The target is Immunity protein 26 from Flavobacteriaceae, or possibly one domain of it.

Target sequence: MNCEFSIFELGISCKLAPAGRTSVLKKIVMNKKILKEGEVYAIPLSDGNYTIAQLYNKYIFGKNKSFDTFTFFNYKYNSLQEIIEKWYHLDMSSPFAIATINSKPWIYGWILLGEKNIETDIIYKNNILKLGHYNNYSTDPYSFLDPFFGLYPWDCDPDVDEAPEKSFIKHLLPNYEPYEKIKYLKDYSTEELIHLLGEEHIRVKERLKKE

Starting binder sequence: SFFLKNKNFSEDDYKTIEGLIPVAIFRIGAAIEKVFFDDDDDDTLEEKIKDVKEFTKEVIKQLEEEIEKL

In silico complex, binder last:
């Protein structure tokens, strides 16, 4: 059987995609912390609220390298204090997504909250092919986090399949109800898009031409 | 060998295999990226090549295991 696929279509952006933060943030939070499976992080969202993720699988290879795979939960909080207050009752069994991230949590500015038992199904553990299956092997988690929480239009990138089920659902687990808050370009007014994307963004220019 | 000469694959089996190959390649590419471009880069070239080769063998092993399930 011949395997015909384009390395350029999948490898370039994933290999070269740094954290979704500036290089200054990388330098400020760069340290030699060793990640531990079960660690739970608060993730700042673009609207100033938080969600959480848990380090599900640290696949160690070579001398000191790892692929760090996180589970992501459909929880949204107004503050770190709210998470702390709810800590002992957090359900960690039903993530909406599982993804191998392309940088360490501190590069993204995530905040370590503590550790909890891993309750997510074991079938994804140490399976190199399946852990990468939902968005390749190296993902900027903000590519799905803001869209999933309705903070960015899911179909904004002009090269993206307009059906999230076909293009960006790769991080979503098969049995999760994924789209409760997802928004699309059609759900935004022109003024909202200008505010979100800026006047020079291709999607804004397209909208203005039609008007 | 991925050429399982005595195995009769269905059209759905070929679609499954086609889905696995890009993932395997990009996992190997990500390992190369981590090994050669990580900030904690005190390994020799020979150590880096060894690490990538060992990871690649594990990816291939897991790919063969998935194909055998078909």
């Amino acid at each position: 059987m011949n395997c015909e696929f384009s390395i350029f279509e999948l490898g370039i952006s994933c290999k070269l995609a740094p954290a979704g933060r500036t290089s200054v943030l990388k330098k400020i939070v760069m340290n030699k912390k060793i990640l531990k499976e079960g660690e739970v992080y608060a993730i700042p969202l673009s609207d100033g609220n938080y969600t959480i993720a848990q380090l599900y699988n640290k696949y160690i290879f070579g001398k000191n390298k790892s692929f760090d795979t996180f589970t992501f939960f459909n929880y949204k909080y107004n503050s770190l204090q709210e998470i702390i207050e709810k800590w002992y009752h957090l359900d960690m069994s039903s993530p909406f997504a599982i993804a191998t991230i392309n940088s360490k949590p501190w590069i993204y500015g995530w905040i370590l909250l503590g550790e909890k038992n891993i309750e997510t199904d074991i079938i994804y553990k140490n399976n190199i092919l399946k852990l990468g299956h939902y968005n390749n092997y190296s993902t900027d988690p903000y590519s799905f986090l803001d869209p999933f929480f309705g903070l960015y239009p899911w179909d904004c990138d002009p090269d993206v399949d307009e059906a999230p089920e076909k293009s960006f659902i790769k991080h979503l687990l098969p049995n999760y109800e994924p789209y409760e808050k997802i928004k699309y370009l059609k759900d935004y007014s022109t003024e909202e898009l200008i505010h979100l994307l800026g006047e020079e963004h291709i999607r804004v220019k397209e909208r203005l031409k039609k008007e | 060998s991925f050429f399982l000469k005595n195995k009769n694959f269905s059209e759905d089996d070929y679609k499954t295999i086609e889905g696995l190959i890009p993932v395997a390649i990009f996992r190997i590419g990500a390992a190369i990226e981590k090994v050669f471009f990580d900030d904690d880069d005190d390994d020799t070239l020979e150590e880096k090549i060894k690490d990538v080769k060992e990871f690649t063998k594990e990816v291939i092993k897991q790919l063969e295991e998935e194909i055998e399930k078909l």

All structures and binding effects here are computed, and however plausible, none has been measured.

## Round 1

Problem: In the binder's second helix, F26 rests against target Y137, while R27 hydrogen-bonds to target T100 and the backbone of I128, L131 and Y137. What does F26D+R27W do?

Solution: The pair outperforms the start in silico and becomes the running best. The binder shifts, and D26 makes no lasting contact. W27 keeps the I128 backbone bond and lies against target F67, T100, I128, L131 and G132. This largely nonpolar patch probably suits a broad ring, though neither change is tested alone.

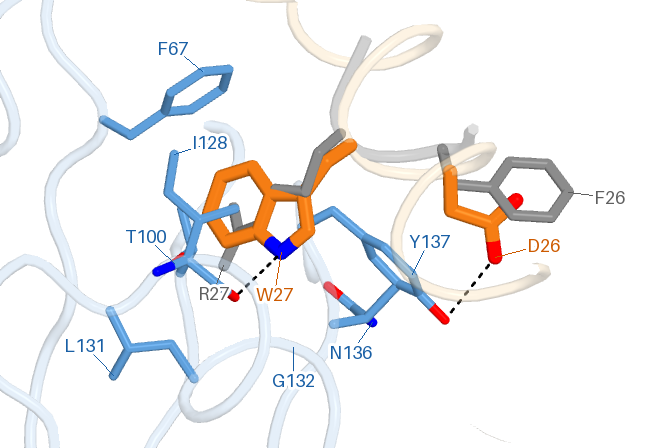
R27W and F26D near target F67, T100, I128 and Y137, with old side chains gray, new ones orange and target residues blue. Dashes in these pictures mark polar contacts in a single prediction; only those that persist from model to model count as bonds in the text.

## Round 2

Problem: Binder D26 has no steady partner, while F55, in the third helix, nestles among target Y59, F61, F67 and I128. How does D26L+F55A fare?

Solution: It is predicted to destabilize the complex severely and is dropped. L26 reaches target Y137, but A55 touches only F61. Removing the ring likely leaves a hollow in the hydrophobic cluster.

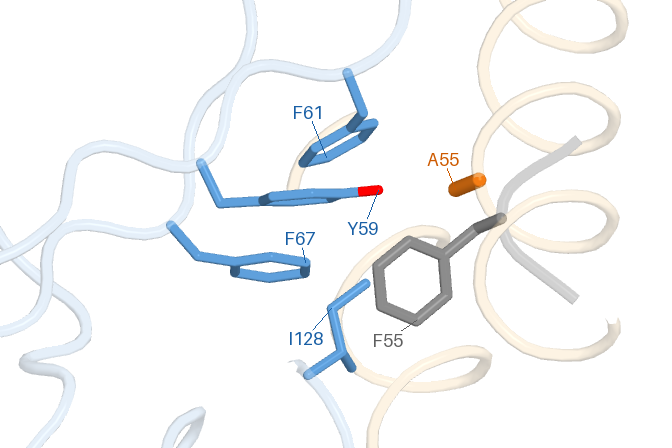
F55A with target Y59, F61, F67 and I128.

## Round 3

Problem: Binder V23 meets target L129, G132 and H133, E58 grazes Y59 and I128, and E33 and K50 have no regular partners. What follows from V23I+E33Q+K50D+E58D?

Solution: The set is predicted to be advantageous, and all four changes enter the running best. I23 retains target L129 and G132, Q33 gains Y137, and D50 stays free. D58 hydrogen-bonds to target Y59, perhaps because the shorter acid is better placed, but the credit cannot be divided.

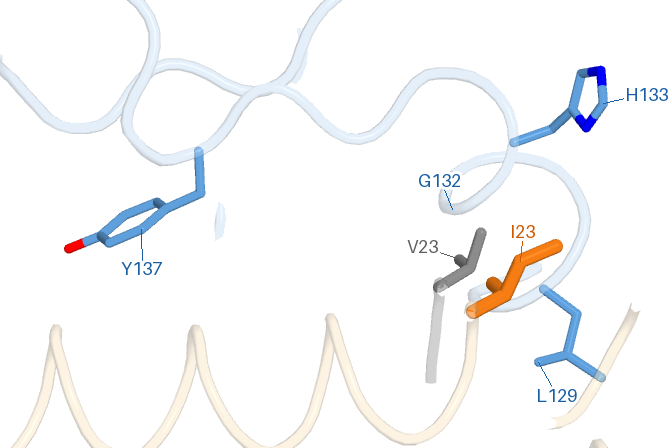
V23I with target L129, G132, H133 and Y137.

## Round 4

Problem: Binder W27 covers the target patch around I128, D41 in a loop forms a salt bridge with target K65, D26 brushes N135, and K5 is unengaged. What is expected of K5S+D26Y+W27R+D41N?

Solution: This variant underperforms in silico and is set aside. R27 keeps the bond to the target I128 backbone but touches only I128 and Y137. Neutral N41 gives up the salt bridge, and S5 and Y26 find no partner. Lost ring packing and lost charge pairing could both contribute.

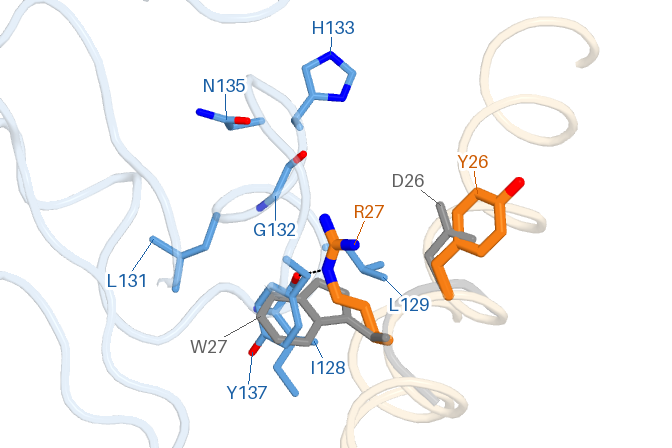
W27R and D26Y near target I128, L131, G132 and Y137.

## Round 5

Problem: Binder I23 contacts target L129 and G132, A30 faces F67 and Y137, D41 pairs with K65, and F55 sits in the aromatic cluster. How does I23L+A30L+D41E+F55H compare?

Solution: It is expected to hurt badly and is not kept. H55 still meets the target's Y59, F61 and F67 but loses I128, and E41 leaves K65. L23 trades target G132 for H133, while L30 adds N135. As in round 2, the cluster may need a large nonpolar ring, which the smaller, more polar histidine cannot supply.

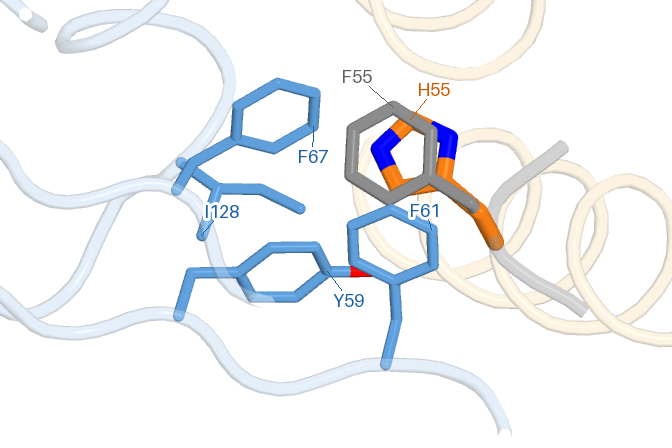
F55H with target Y59, F61, F67 and I128.

## Round 6

Problem: Binder Q33 leans on target Y137 and E54 hydrogen-bonds to the G62 backbone, while F3 and K57 have no stable target contacts. What about F3L+Q33H+E54D+K57E?

Solution: The changes are predicted to be tolerated, with no clear gain, so the running best stands. D54 preserves the bond to target G62, H33 only skims Y137, and L3 and E57 remain unengaged. Either acid apparently serves at position 54.

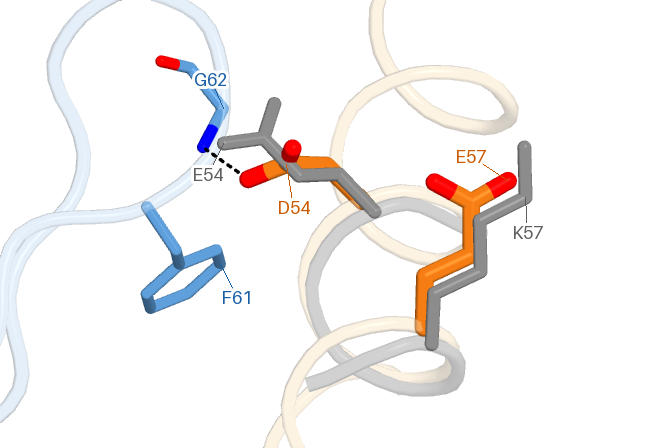
E54D and K57E near target F61 and G62.

## Round 7

Problem: Binder A31 touches target F67, Q33 touches Y137, D41 pairs with K65, and L63 lies against L129. What happens with A31G+Q33L+D41L+L63S?

Solution: The design underperforms by a wide margin in silico and is discarded. The binder shifts, and G31 makes a backbone hydrogen bond to target S138. L41 meets target N64 and K65 without a charge to offer, L33 loses Y137, and S63 hardly reaches L129. Glycine may also loosen the helix, compounding these losses.

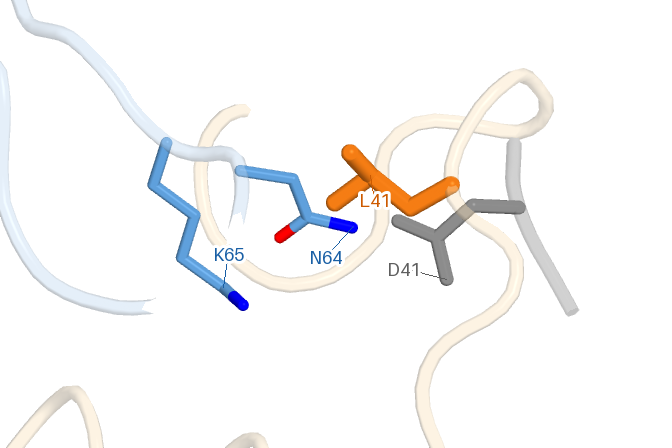
D41L with target N64 and K65.

## Round 8

Problem: Binder D51 touches target G62, bonds to the K63 backbone and forms a salt bridge with K65. Binder L63 contacts target L129. What does D51N+L63A do?

Solution: Predicted stability is essentially unchanged, and the pair is not adopted. N51 keeps the backbone bond, and binder D39 picks up a salt bridge to target K65, possibly compensating for the lost charge. A63 makes only faint contact with target L129, so a bulky side chain seems dispensable there.

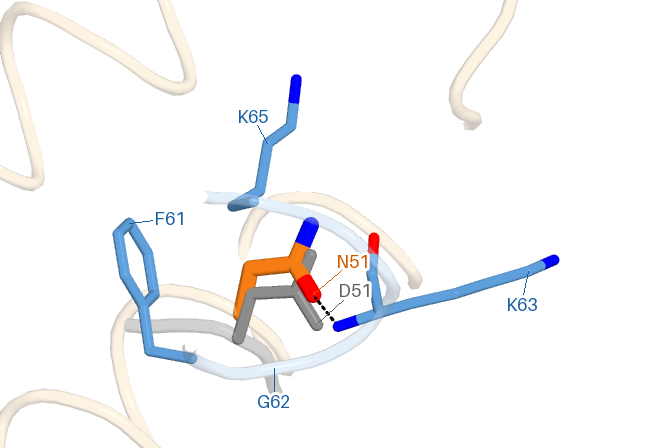
D51N with target F61, G62, K63 and K65.

## Round 9

Problem: Binder W27 spans the target's I128 patch, D51 engages K63 and K65, E54 bonds to G62, and E66 rests on L129. How does W27Y+D51N+E54Q+E66D perform?

Solution: It is predicted to be damaging, leaving the running best in place. Y27 touches only target I128 and Y137 and lacks the backbone bond. Q54 loses its bond to target G62, while D66 gains one to N127. N51 behaves as in round 8, where it was tolerated, so the smaller ring at 27 is a likelier cause.

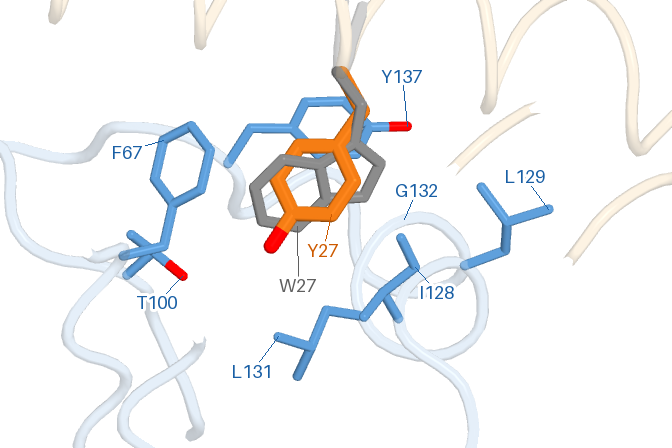
W27Y with target F67, T100, I128, L131 and Y137.

## Round 10

Problem: Binder I23 meets target L129 and G132, A30 meets F67 and Y137, and D51 pairs with K65. Binder Q62 hydrogen-bonds to the target backbone at N126 and I128. What results from I23F+A30M+D51E+Q62Y?

Solution: The combination is predicted to destabilize the complex and is rejected. M30 and E51 keep their predecessors' partners, but F23 touches only target H133. Y62 lies against target L129 and K130 without the backbone bonds. The bulky rings plausibly fit this stretch less well than isoleucine and glutamine.

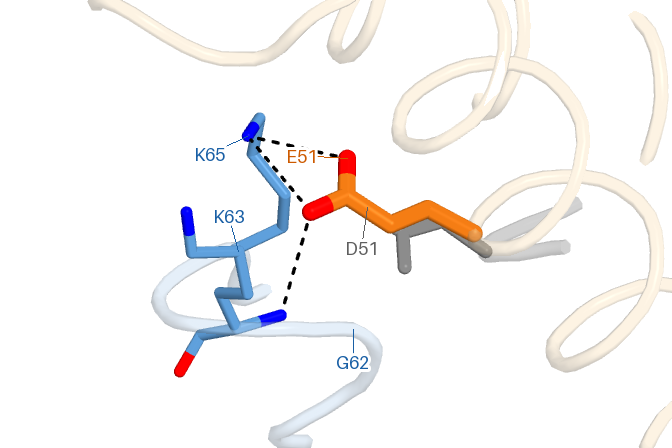
D51E with target G62, K63 and K65.

## Round 11

Problem: Binder L20 and L63, on neighboring helices, both contact target L129. What is the effect of L20Q+L63I?

Solution: In silico it comes out about level, and the running best is retained. Both new residues still touch target L129. The binder shifts, bringing its E11 to target Y134 and its Y14 to L129 and K130. These positions appear accommodating, though the added contacts may offset a loss.

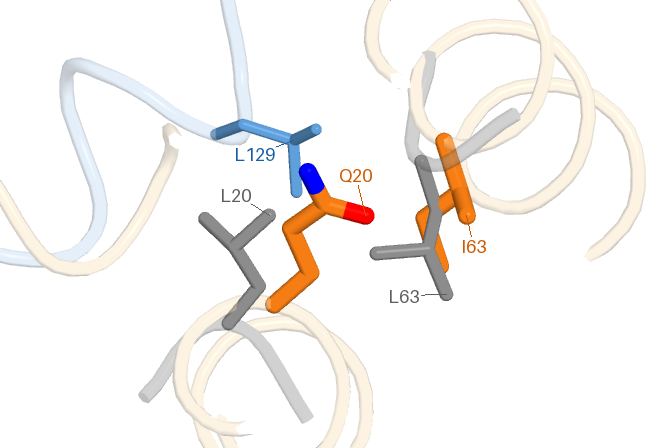
L63I and L20Q with target L129.

## Round 12

Problem: Binder I23 sits against target L129 and G132, A30 against F67 and Y137. Binder D41 pairs with target K65, and D58 bonds to Y59. How does I23L+A30P+D41N+D58E fare?

Solution: It is expected to hurt and goes no further. L23 adds target H133, but P30 loses Y137, N41 loses the salt bridge, and E58 loses the hydrogen bond. Proline also tends to distort helices, so several explanations are possible.

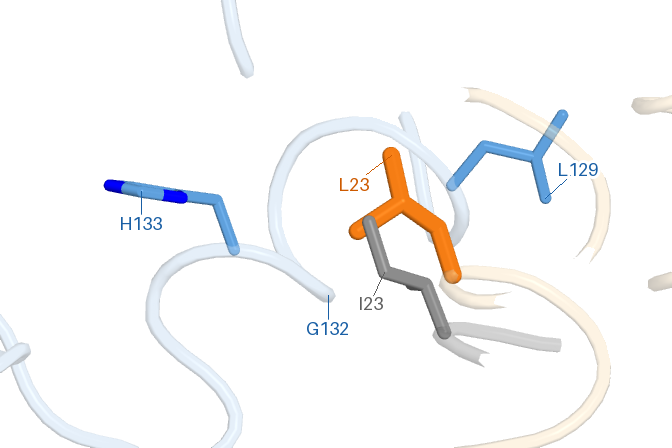
I23L with target L129, G132 and H133.

## Round 13

Problem: Binder A30 and A31 both face target F67, and A30 also touches Y137. What does A30R+A31L do?

Solution: The larger residues are predicted to be tolerated, without displacing the running best. R30 gives up target Y137 but hydrogen-bonds to S138 and the N135 backbone, and L31 adds F61. There seems to be room here, although the contacts do not explain why filling it brings no gain.

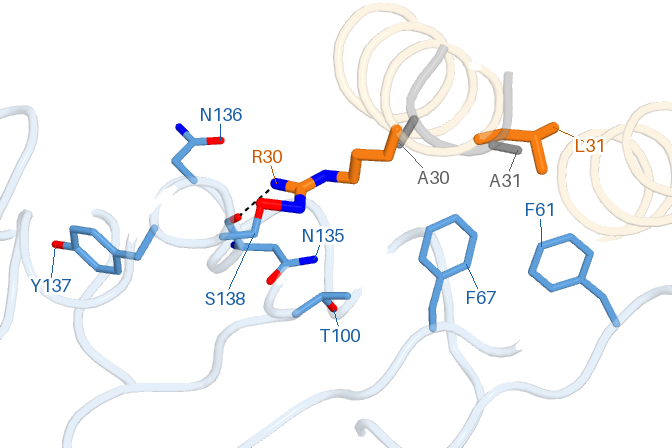
A30R and A31L with target F61, F67, N135, Y137 and S138.

## Round 14

Problem: Binder K34 runs along target F61, S66, F67 and Y137, bonding to the S66 backbone. Binder D41 and D51 pair with target K65, and L63 touches L129. What follows from K34R+D41Q+D51L+L63K?

Solution: This set is predicted to be highly damaging and is not carried forward. R34 keeps the backbone bond but packs only against target F67, and K63 of the binder scarcely meets target L129. Q41 and L51 cannot form salt bridges, and L51 also loses the bond to the target K63 backbone. Binder D40 now pairs with target K65, apparently too little to compensate.

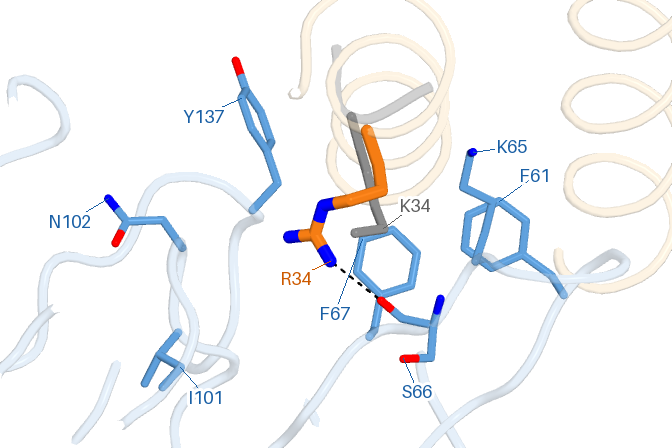
K34R with target F61, S66, F67 and Y137.

## Round 15

Problem: Binder W27 and Q62 both hydrogen-bond to the target I128 backbone. W27 also reaches target F67 and T100, and Q62 bonds to N126. How does W27Y+Q62V compare?

Solution: The pair underperforms in silico and is dropped. In a shifted pose, Y27 bonds to the target backbone at I128 and L129 but misses F67 and T100. V62 cannot make glutamine's side-chain hydrogen bonds, and binder F55 and V59 slide from target I128 to L131. Tyrosine again seems an incomplete substitute for tryptophan, though valine may share the blame.

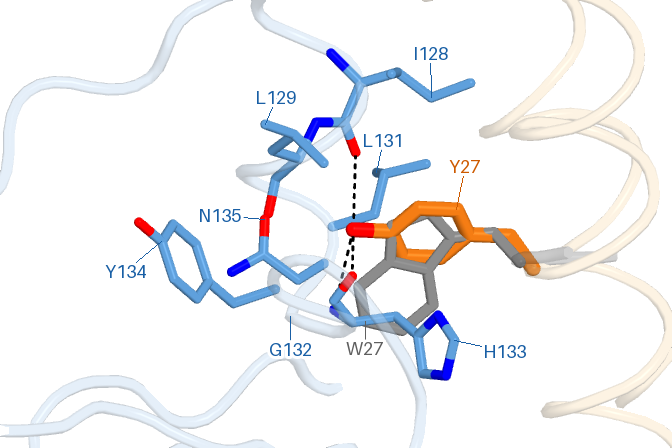
W27Y with target I128, L129, L131 and G132.

## What the predictions favor

The best design comes from round 3, carries V23I+F26D+R27W+E33Q+K50D+E58D, and greatly outperforms the start in silico.

Its sequence: SFFLKNKNFSEDDYKTIEGLIPIAIDWIGAAIQKVFFDDDDDDTLEEKIDDVKEFTKDVIKQLEEEIEKL

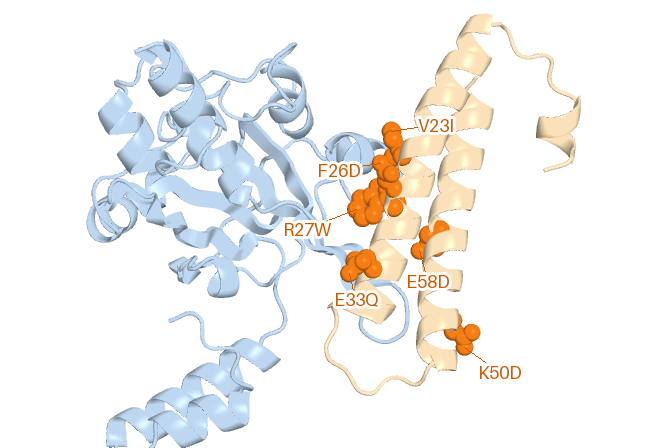
The whole final complex, with the target pale blue, the binder pale orange and side chains that differ from the start as orange spheres.

Because changes always come in groups, single-position preferences are inferences. The predictions favor large hydrophobic rings at the binder's center: tryptophan at 27 for the target patch around F67, T100 and I128, and phenylalanine at 55 for Y59, F61, F67 and I128. Beside them, they favor binder I23 against target L129 and G132, and the long chain of K34 across the target's aromatics.

Polar side chains complete the modelled interface. Binder Q62 bonds to the target backbone at N126 and I128, D58 reaches target Y59, and acids, especially D41, surround target K65. Binder positions 20, 30, 31, 51, 54 and 63 accept some substitutions at little predicted cost.

The predictions argue against shrinking the rings at 27 or 55, replacing Q62 with a residue that loses its backbone bonds, stripping several acids from around target K65, or putting glycine or proline in the binder's second helix.